# Fitting a nanobody to a helix-turn-helix protein

The binder, a nanobody, covers a helical face and neighbouring loops of a helix-turn-helix protein from Eubacteriales. On this surface, leucines and an alanine lie among polar and positively charged side chains.

Target sequence: MGEKNEKRTNYYVRLGLNIALQRKLKKMTQADLADKIGISRTHLSNIEAMNTVTSVSLDVIFDIARALEIEPDVLFKMS

Starting nanobody: DVQLVESGGGLVQPGGSLRLSCAASESISNAYFLAWYRQGPGEQRELVAVIFQLGITMYADSVKGRFTISRDNAKNMVYLLMSNLRPEDTAVYYCNRDGLGPWGQGTQVTVSS

In silico complex, binder last:
């Protein structure tokens, strides 16, 4: 029970970190990316937060990938 | 399995500095990211700093401007330079590869007035 919840938490945190990484590689601010995909900067900040779990819809994930000009699987890299 | 061994902890006064080291048994060049976590008494383990393969770093808000993560791929080492330490930084510090277990023994950092 606790191990399963911890593993899910790690995946969400890792997704947020990958989003932040790819955004930084494209030299975009959180405001730039949020504007491009039509969400608030605060929402994007919560998605990227290092120690906060924020769920993300597939639509938003695909919008992020499109805005960053990367394939969506890059955001799910686990190793 | 990659083995990660933390060292460099100790007792330090508030405002002091400390450098933590993490020795990896295998190459870290292909790690997607390397990270330092910490766990205070009765607390959940929290992510403190991350360094990605390309050198981009990220920090928890609580340590921004005070801590610096670095890596030396040739020596298979990860470092955490901690400056301006505070009592709330007291914790066992763990390094980790790609956010996955298993966890090492960690190294204790104690900041006491």

All structures and binding effects described here are computed, not measured. Numbering runs sequentially along each chain rather than following an antibody scheme.

The target's helix presents R14, L17, N18, A20, L21, K24 and L25, while its loops supply M50, N51 and K77 to S79. Mutations are always in the binder, whose variable loops are CDR1, CDR2 and CDR3. Each variant is built on, and compared with, the best design so far, called the reference.

## 1. F33P

Problem: F33 in CDR1 rests against target R14. How does F33P change affinity?

Solution: It is predicted to lower it, and no reliable pose emerges. Proline removes the aromatic ring and may also distort the loop.

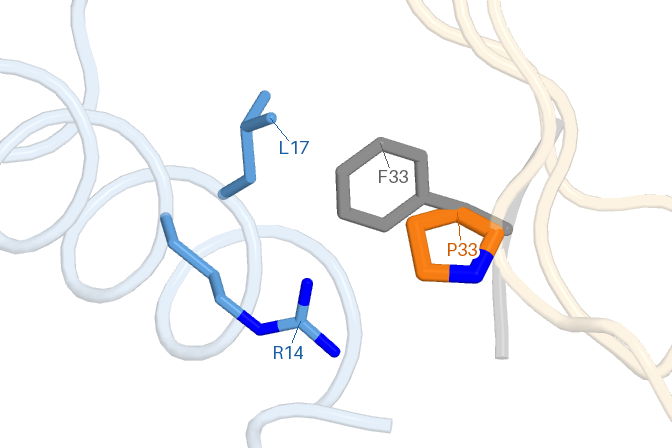
F33P overlaid on the earlier pose, with the old side chain gray, the new one orange, and target R14 and L17 blue. In every panel, a dashed line is a polar contact in that particular model; only those that persist from model to model count as bonds in the text.

## 2. Y32L, Y59R

Problem: Y32 in CDR1 hydrogen-bonds to target N18 and lies against K77 and S79. Y59 in CDR2 grazes target M50. Would Y32L with Y59R strengthen the grip?

Solution: No, the predicted grip weakens, and the binder's placement is uncertain. Leucine cannot make tyrosine's hydrogen bond, but the new arginine could equally be responsible.

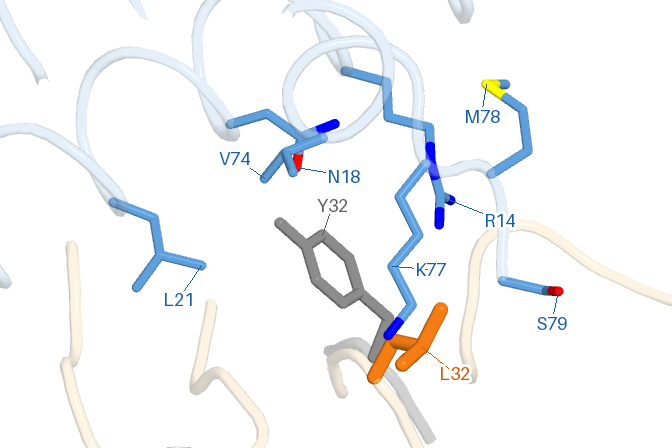
Y32L overlaid on the earlier pose, near target N18, K77 and S79.

## 3. L54V, M58L

Problem: In CDR2, L54 brushes target L25, and M58 covers target A20, L21 and K24. Rank L54V with M58L against the reference: which binds more strongly?

Solution: The variant is predicted to be far stronger and becomes the reference. L58 meets target L17, A20 and K24, while V54 only skims target L21. Leucine may fit the hydrophobic helix more snugly than flexible methionine, though neither mutation is tested alone.

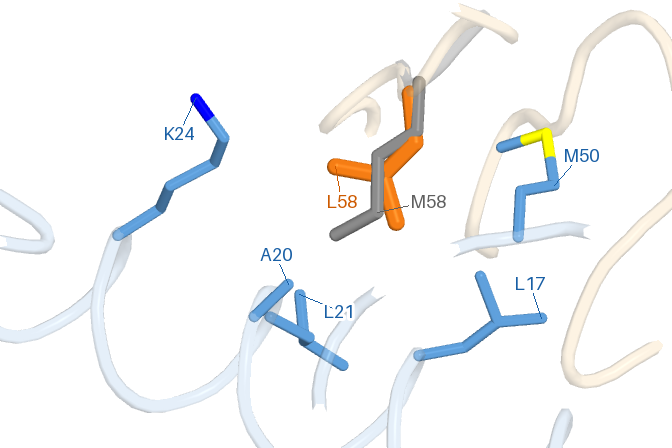
M58L beside target L17, A20, L21 and K24.

## 4. Y32F, V50F, I56P, Y59K

Problem: Y32 bonds to target N18. In CDR2, V50 contacts target L17, I56 spans target L21, K24 and L25, and Y59 grazes target M50. True or false: Y32F, V50F, I56P and Y59K together weaken binding.

Solution: True, predicted binding is far weaker, with no dependable pose. A missing hydroxyl, crowding at position 50 and backbone strain from proline are all plausible causes.

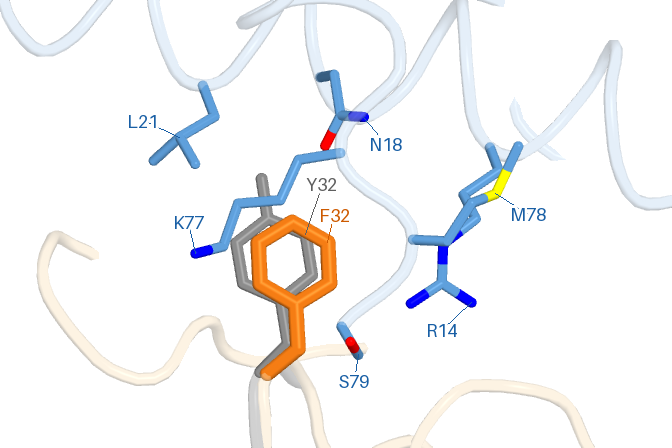
Y32F overlaid on the earlier pose, near target N18, L21 and S79.

## 5. Y32E, F52S, L58G, D98Y

Problem: Y32 bonds to target N18, F52 in CDR2 covers target L17 and L21, and L58 lies on the same helix. D98 in CDR3 has a backbone hydrogen bond to target R14. With Y32E, F52S, L58G and D98Y, does the binder hold on as well as before?

Solution: No, it is expected to hold far less well and cannot be placed reliably. Serine and glycine probably strip away much of the hydrophobic contact.

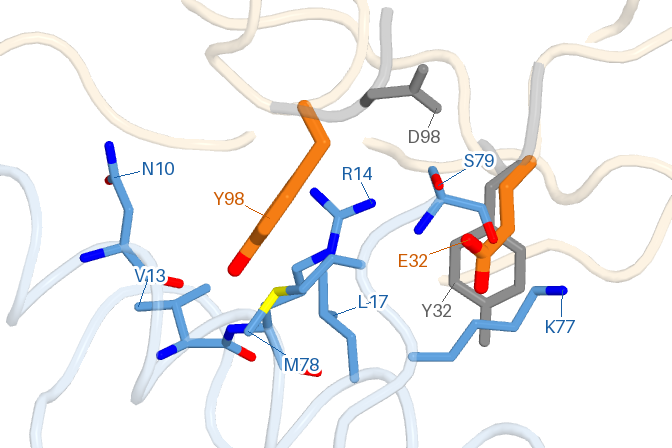
Y32E and D98Y overlaid on the earlier pose, near target R14, K77 and S79.

## 6. Y32L, L100M

Problem: Y32 touches target N18, L21, K77 and S79, whereas L100 in CDR3 has no lasting contact. Can you check whether Y32L with L100M gives the target a stronger partner?

Solution: No, the prediction is an equivalent partner, so the reference stays. The binder shifts, L32 keeps only target S79, and M100 reaches target T9. Binder G99 gains a backbone hydrogen bond with target N10. The new contacts may offset those lost.

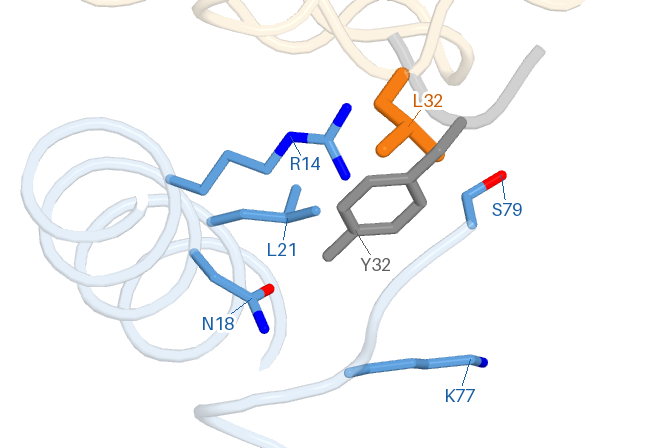
Y32L with target N18, L21, K77 and S79.

## 7. F33Y

Problem: F33 now lies against target R14 and L17. How does F33Y change affinity?

Solution: It raises predicted affinity, and Y33 is carried forward. The ring stays on target L17 but no longer packs against R14. No new hydrogen bond appears, so the contacts leave the gain unexplained.

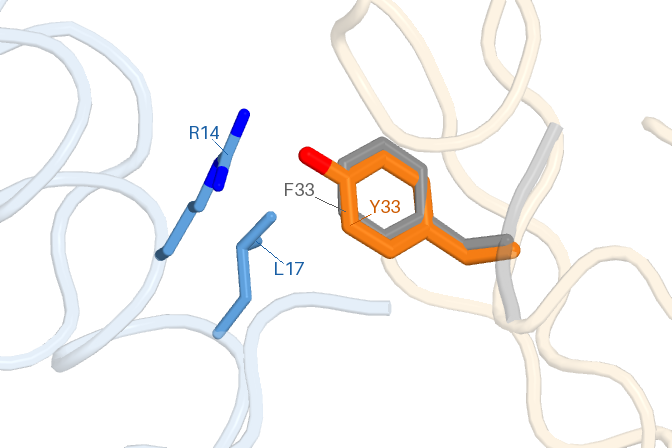
F33Y beside target R14 and L17.

## 8. Y32L, V50L, I56L, G99N

Problem: Y32 bonds to target N18, V50 touches target L17 and M50, I56 sits on the helix, and G99 in CDR3 skims target N10. Would Y32L, V50L, I56L and G99N strengthen the grip?

Solution: No, the modelled grip is much weaker, with no trustworthy pose. Y32L is tolerated alongside L100M, so altered branching in CDR2 or the loss of glycine's flexibility may contribute here.

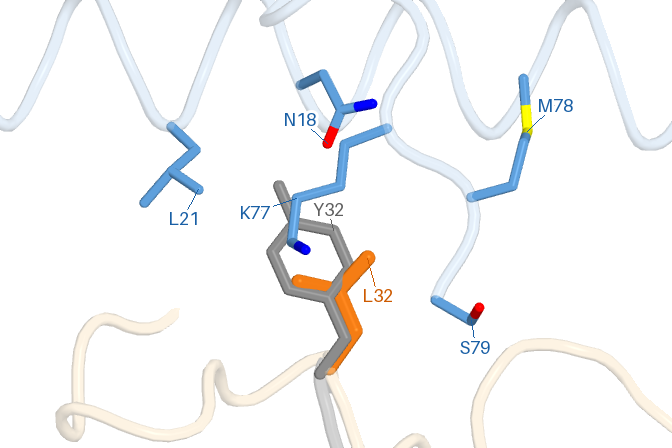
Y32L overlaid on the earlier pose, near target N18, L21 and K77.

## 9. N30S, Y33F, L34M, D98E

Problem: In CDR1, N30 and L34 lack stable target contacts, and Y33 rests on target L17. D98 now only brushes target R14 and M78. Which binds more strongly, the reference or the variant with N30S, Y33F, L34M and D98E?

Solution: The variant is computed to be stronger, and all four mutations are kept. F33 regains target R14, while E98 makes a backbone hydrogen bond to that arginine and reaches target S79. Glutamate's extra length may help. S30 and M34 make no steady contact, but indirect effects remain possible.

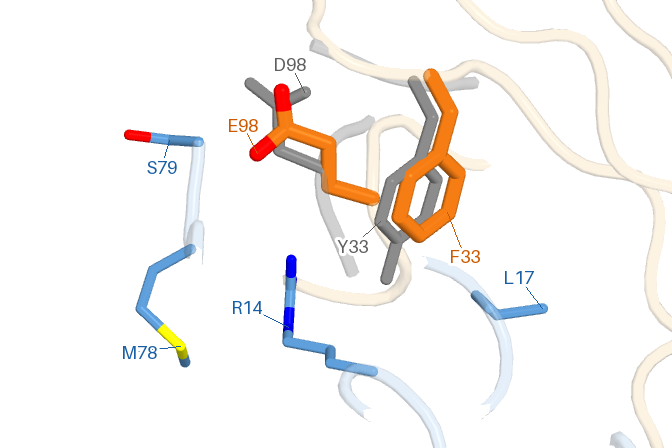
D98E and Y33F with target R14, L17, M78 and S79.

## 10. Y32Q, E98N

Problem: Y32 contacts target N18, L21, K77 and S79, and E98 engages target R14 and S79. True or false: Y32Q with E98N makes a weaker binder.

Solution: True, predicted binding weakens. Q32 hydrogen-bonds to target N18 and the K77 backbone but loses L21, and N98 scarcely reaches its old partners. Hydrogen bonds alone seem unable to replace the lost packing.

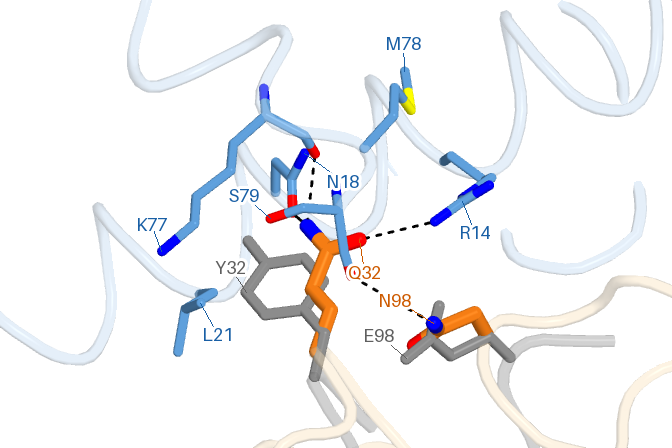
Y32Q and E98N with target R14, N18, L21, K77 and S79.

## 11. V50A, F52V, I56D, E98W

Problem: V50, F52 and I56 cover the target's leucines, and E98 bonds to target R14. With V50A, F52V, I56D and E98W, does the binder still hold on as well?

Solution: No, its predicted hold is far poorer. The pose moves, A50 and V52 largely lose touch, and Y32 loses its bond to target N18. W98 packs widely, including on target R14, L17 and M78, but apparently cannot compensate for smaller side chains and a charge beside target L25.

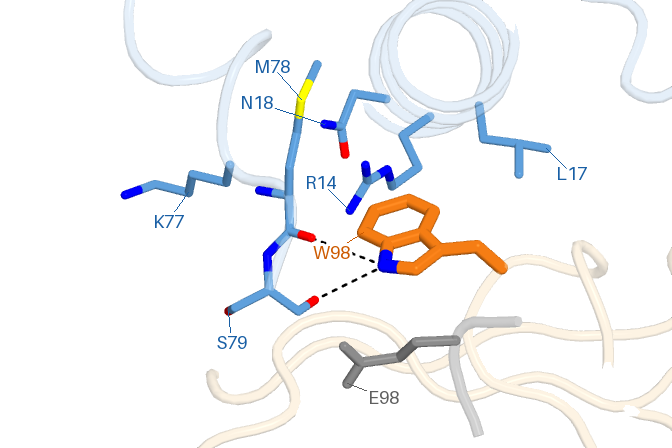
E98W among target R14, L17, N18, M78 and S79.

## 12. V54A, E98P

Problem: V54 grazes target L21 and L25, while E98 contacts target R14 and S79. Could V54A with E98P give the target a stronger partner?

Solution: No, a far weaker one is predicted. Neither new residue keeps steady contact, the binder shifts, and F33 leaves target L17. Because V54 touches so little, proline reshaping CDR3 is the likelier cause.

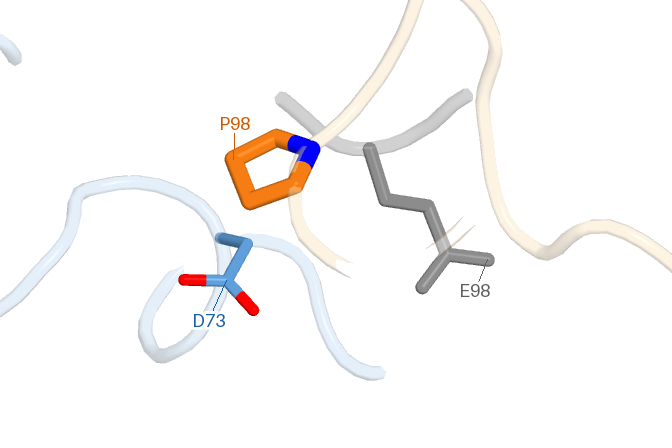
E98P with target D73, the old binder overlaid on the new pose.

## 13. F33Y, F52I, T57Q, E98K

Problem: F33 and F52 share target L17, T57 in CDR2 brushes target K24, and E98 bonds to target R14. How do F33Y, F52I, T57Q and E98K change affinity?

Solution: Predicted affinity falls sharply, and the pose is unresolved. F33Y alone helps in an earlier background, so suspicion falls on losing the F52 ring and placing a positive lysine near the target's arginine.

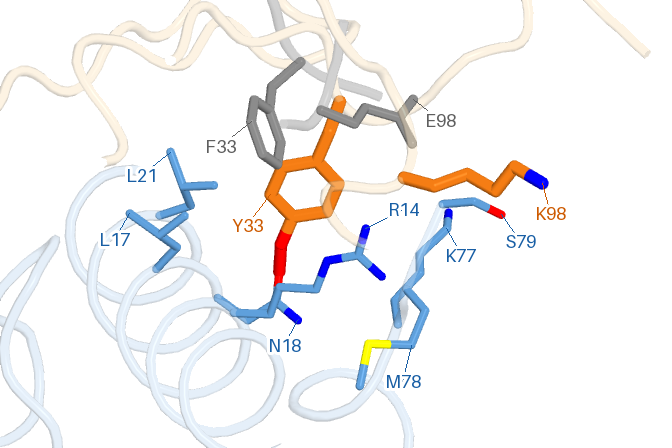
F33Y and E98K with target R14, L17 and S79.

## 14. Y59V

Problem: Y59 makes only glancing contact with target M50. Would Y59V strengthen the grip?

Solution: No, predicted binding stays roughly where it is, and the reference keeps Y59. Valine touches target M50 just as lightly, suggesting that the ring adds little here.

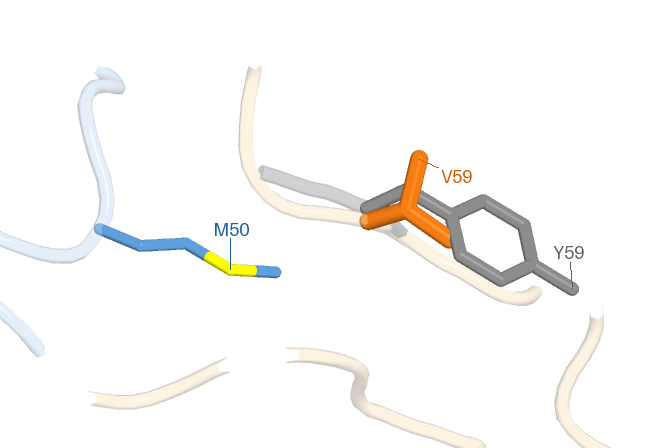
Y59V beside target M50.

## 15. V50W, I56K, T57Y, L100E

Problem: V50 meets target L17 and M50, and I56 covers target L21, K24 and L25. T57 and L100 skim target K24 and R14, respectively. How does a variant with V50W, I56K, T57Y and L100E rank against the reference?

Solution: The reference is predicted to bind far more strongly, and the variant finds no convincing pose. Tryptophan may overfill valine's space, while lysine may be repelled by target K24.

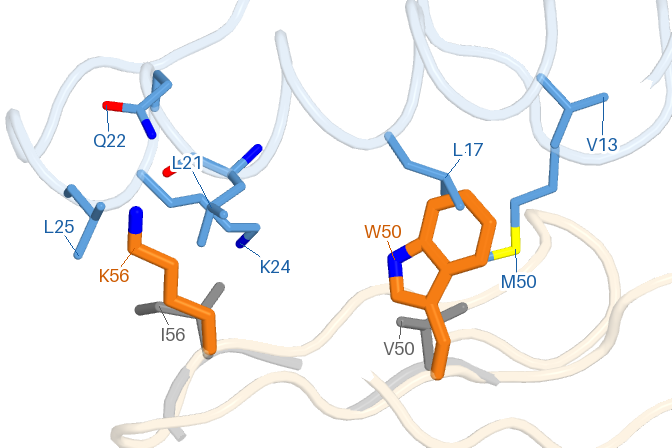
I56K and V50W overlaid on the earlier pose, near target L17, K24, L25 and M50.

## 16. F52M

Problem: F52 lies across target L17 and L21. True or false: F52M weakens binding.

Solution: True, modelled binding is far weaker, with no reliable placement. Methionine is also hydrophobic, so this single mutation suggests that the shape and rigidity of the phenyl ring matter.

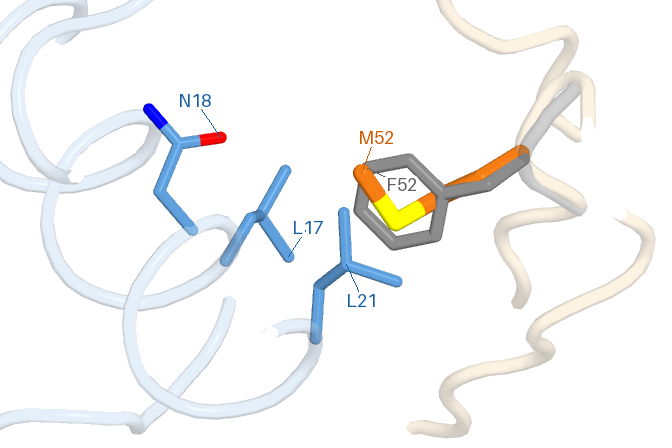
F52M overlaid on the earlier pose, near target L17, N18 and L21.

## 17. Y32W, L58Q, Y59F, L100A

Problem: Y32 bonds to target N18, L58 contacts target L17, A20 and K24, and Y59 and L100 touch the target only lightly. With Y32W, L58Q, Y59F and L100A, does the binder hold on as well?

Solution: No, it is expected to hold less well. W32 packs against target N18 without the hydrogen bond. Q58 bonds to the backbone of target E48 but leaves A20 and K24. Either loss could explain the decline.

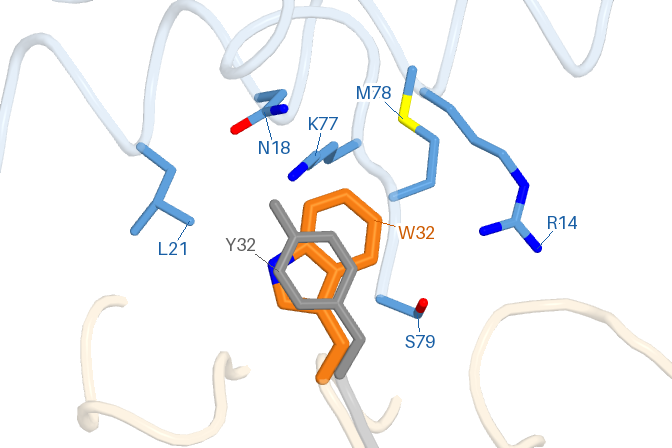
Y32W with target N18, L21, M78 and S79.

## 18. F52M, L100W

Problem: F52 covers target L17 and L21, and L100 grazes target R14. Can you tell whether F52M with L100W makes a stronger partner?

Solution: The predicted partner is far weaker. W100 spreads over target K7, N10, Y11 and R14, but both M52 and the binder's framework residue L47 lose target L17. Added contact at the edge apparently cannot make up for F52M.

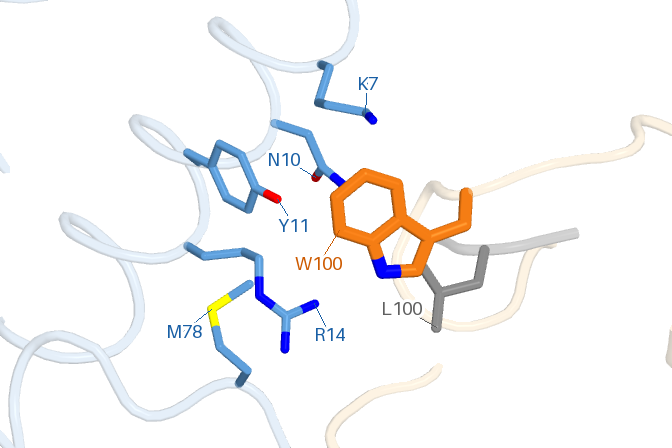
L100W among target K7, N10, Y11 and R14.

## 19. F33Y, F52W, V54Y, L58V

Problem: F33, F52 and L58 all contact target L17, while V54 brushes target L21 and L25. How do F33Y, F52W, V54Y and L58V change affinity?

Solution: They greatly lower predicted affinity. W52 retains target L17 and L21, but V58 loses target L17 and A20, Y33 hardly reaches the helix, and Y54 makes no stable contact. A larger ring and a shorter neighbour may spoil the close fit.

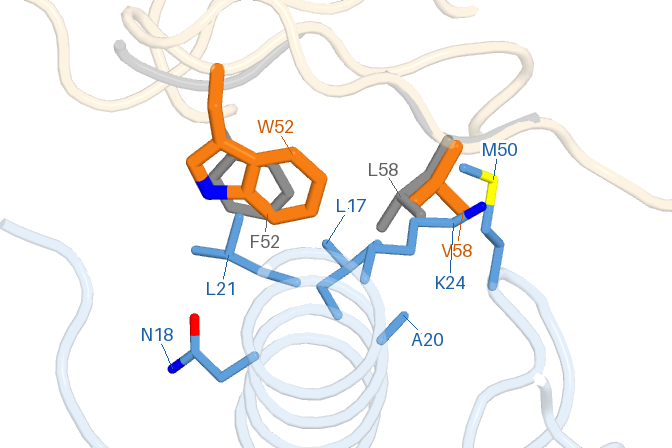
L58V and F52W with target L17, A20, L21, K24 and M50.

## What this target wants

The best design is variant 9, which carries N30S, L34M, L54V, M58L and D98E and is predicted to bind far better than the start, with a confidently modelled interface.

Final sequence: DVQLVESGGGLVQPGGSLRLSCAASESISSAYFMAWYRQGPGEQRELVAVIFQVGITLYADSVKGRFTISRDNAKNMVYLLMSNLRPEDTAVYYCNREGLGPWGQGTQVTVSS

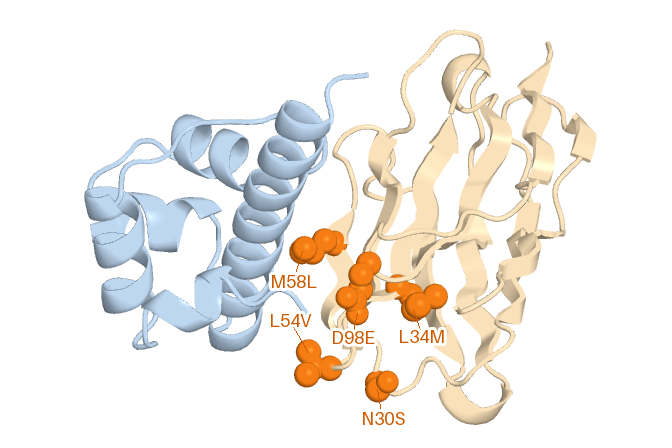
The final complex, with the target pale blue, the binder pale orange, and side chains that differ from the start as orange spheres.

The predictions favor a closely fitted hydrophobic patch over target L17, A20, L21 and L25, supplied by binder V50, F52, I56 and L58. Phenylalanine at 52 has the clearest support, since methionine alone is very costly. Binder L47 extends the patch to target M50 and makes a backbone hydrogen bond to target N51.

Around that patch, they favor tyrosine at 32, which combines packing with a hydrogen bond to target N18, an aromatic ring at 33 against target L17, and glutamate at 98 beside target R14 and S79. Binder position 59 accepts valine as readily as tyrosine.

They disfavor proline in the contact loops, shrinking or charging the hydrophobic patch, and extra bulk at position 50, although most of that evidence comes from combined mutations. In these predictions, adding tryptophan to CDR3 does not rescue a design that has given up F52.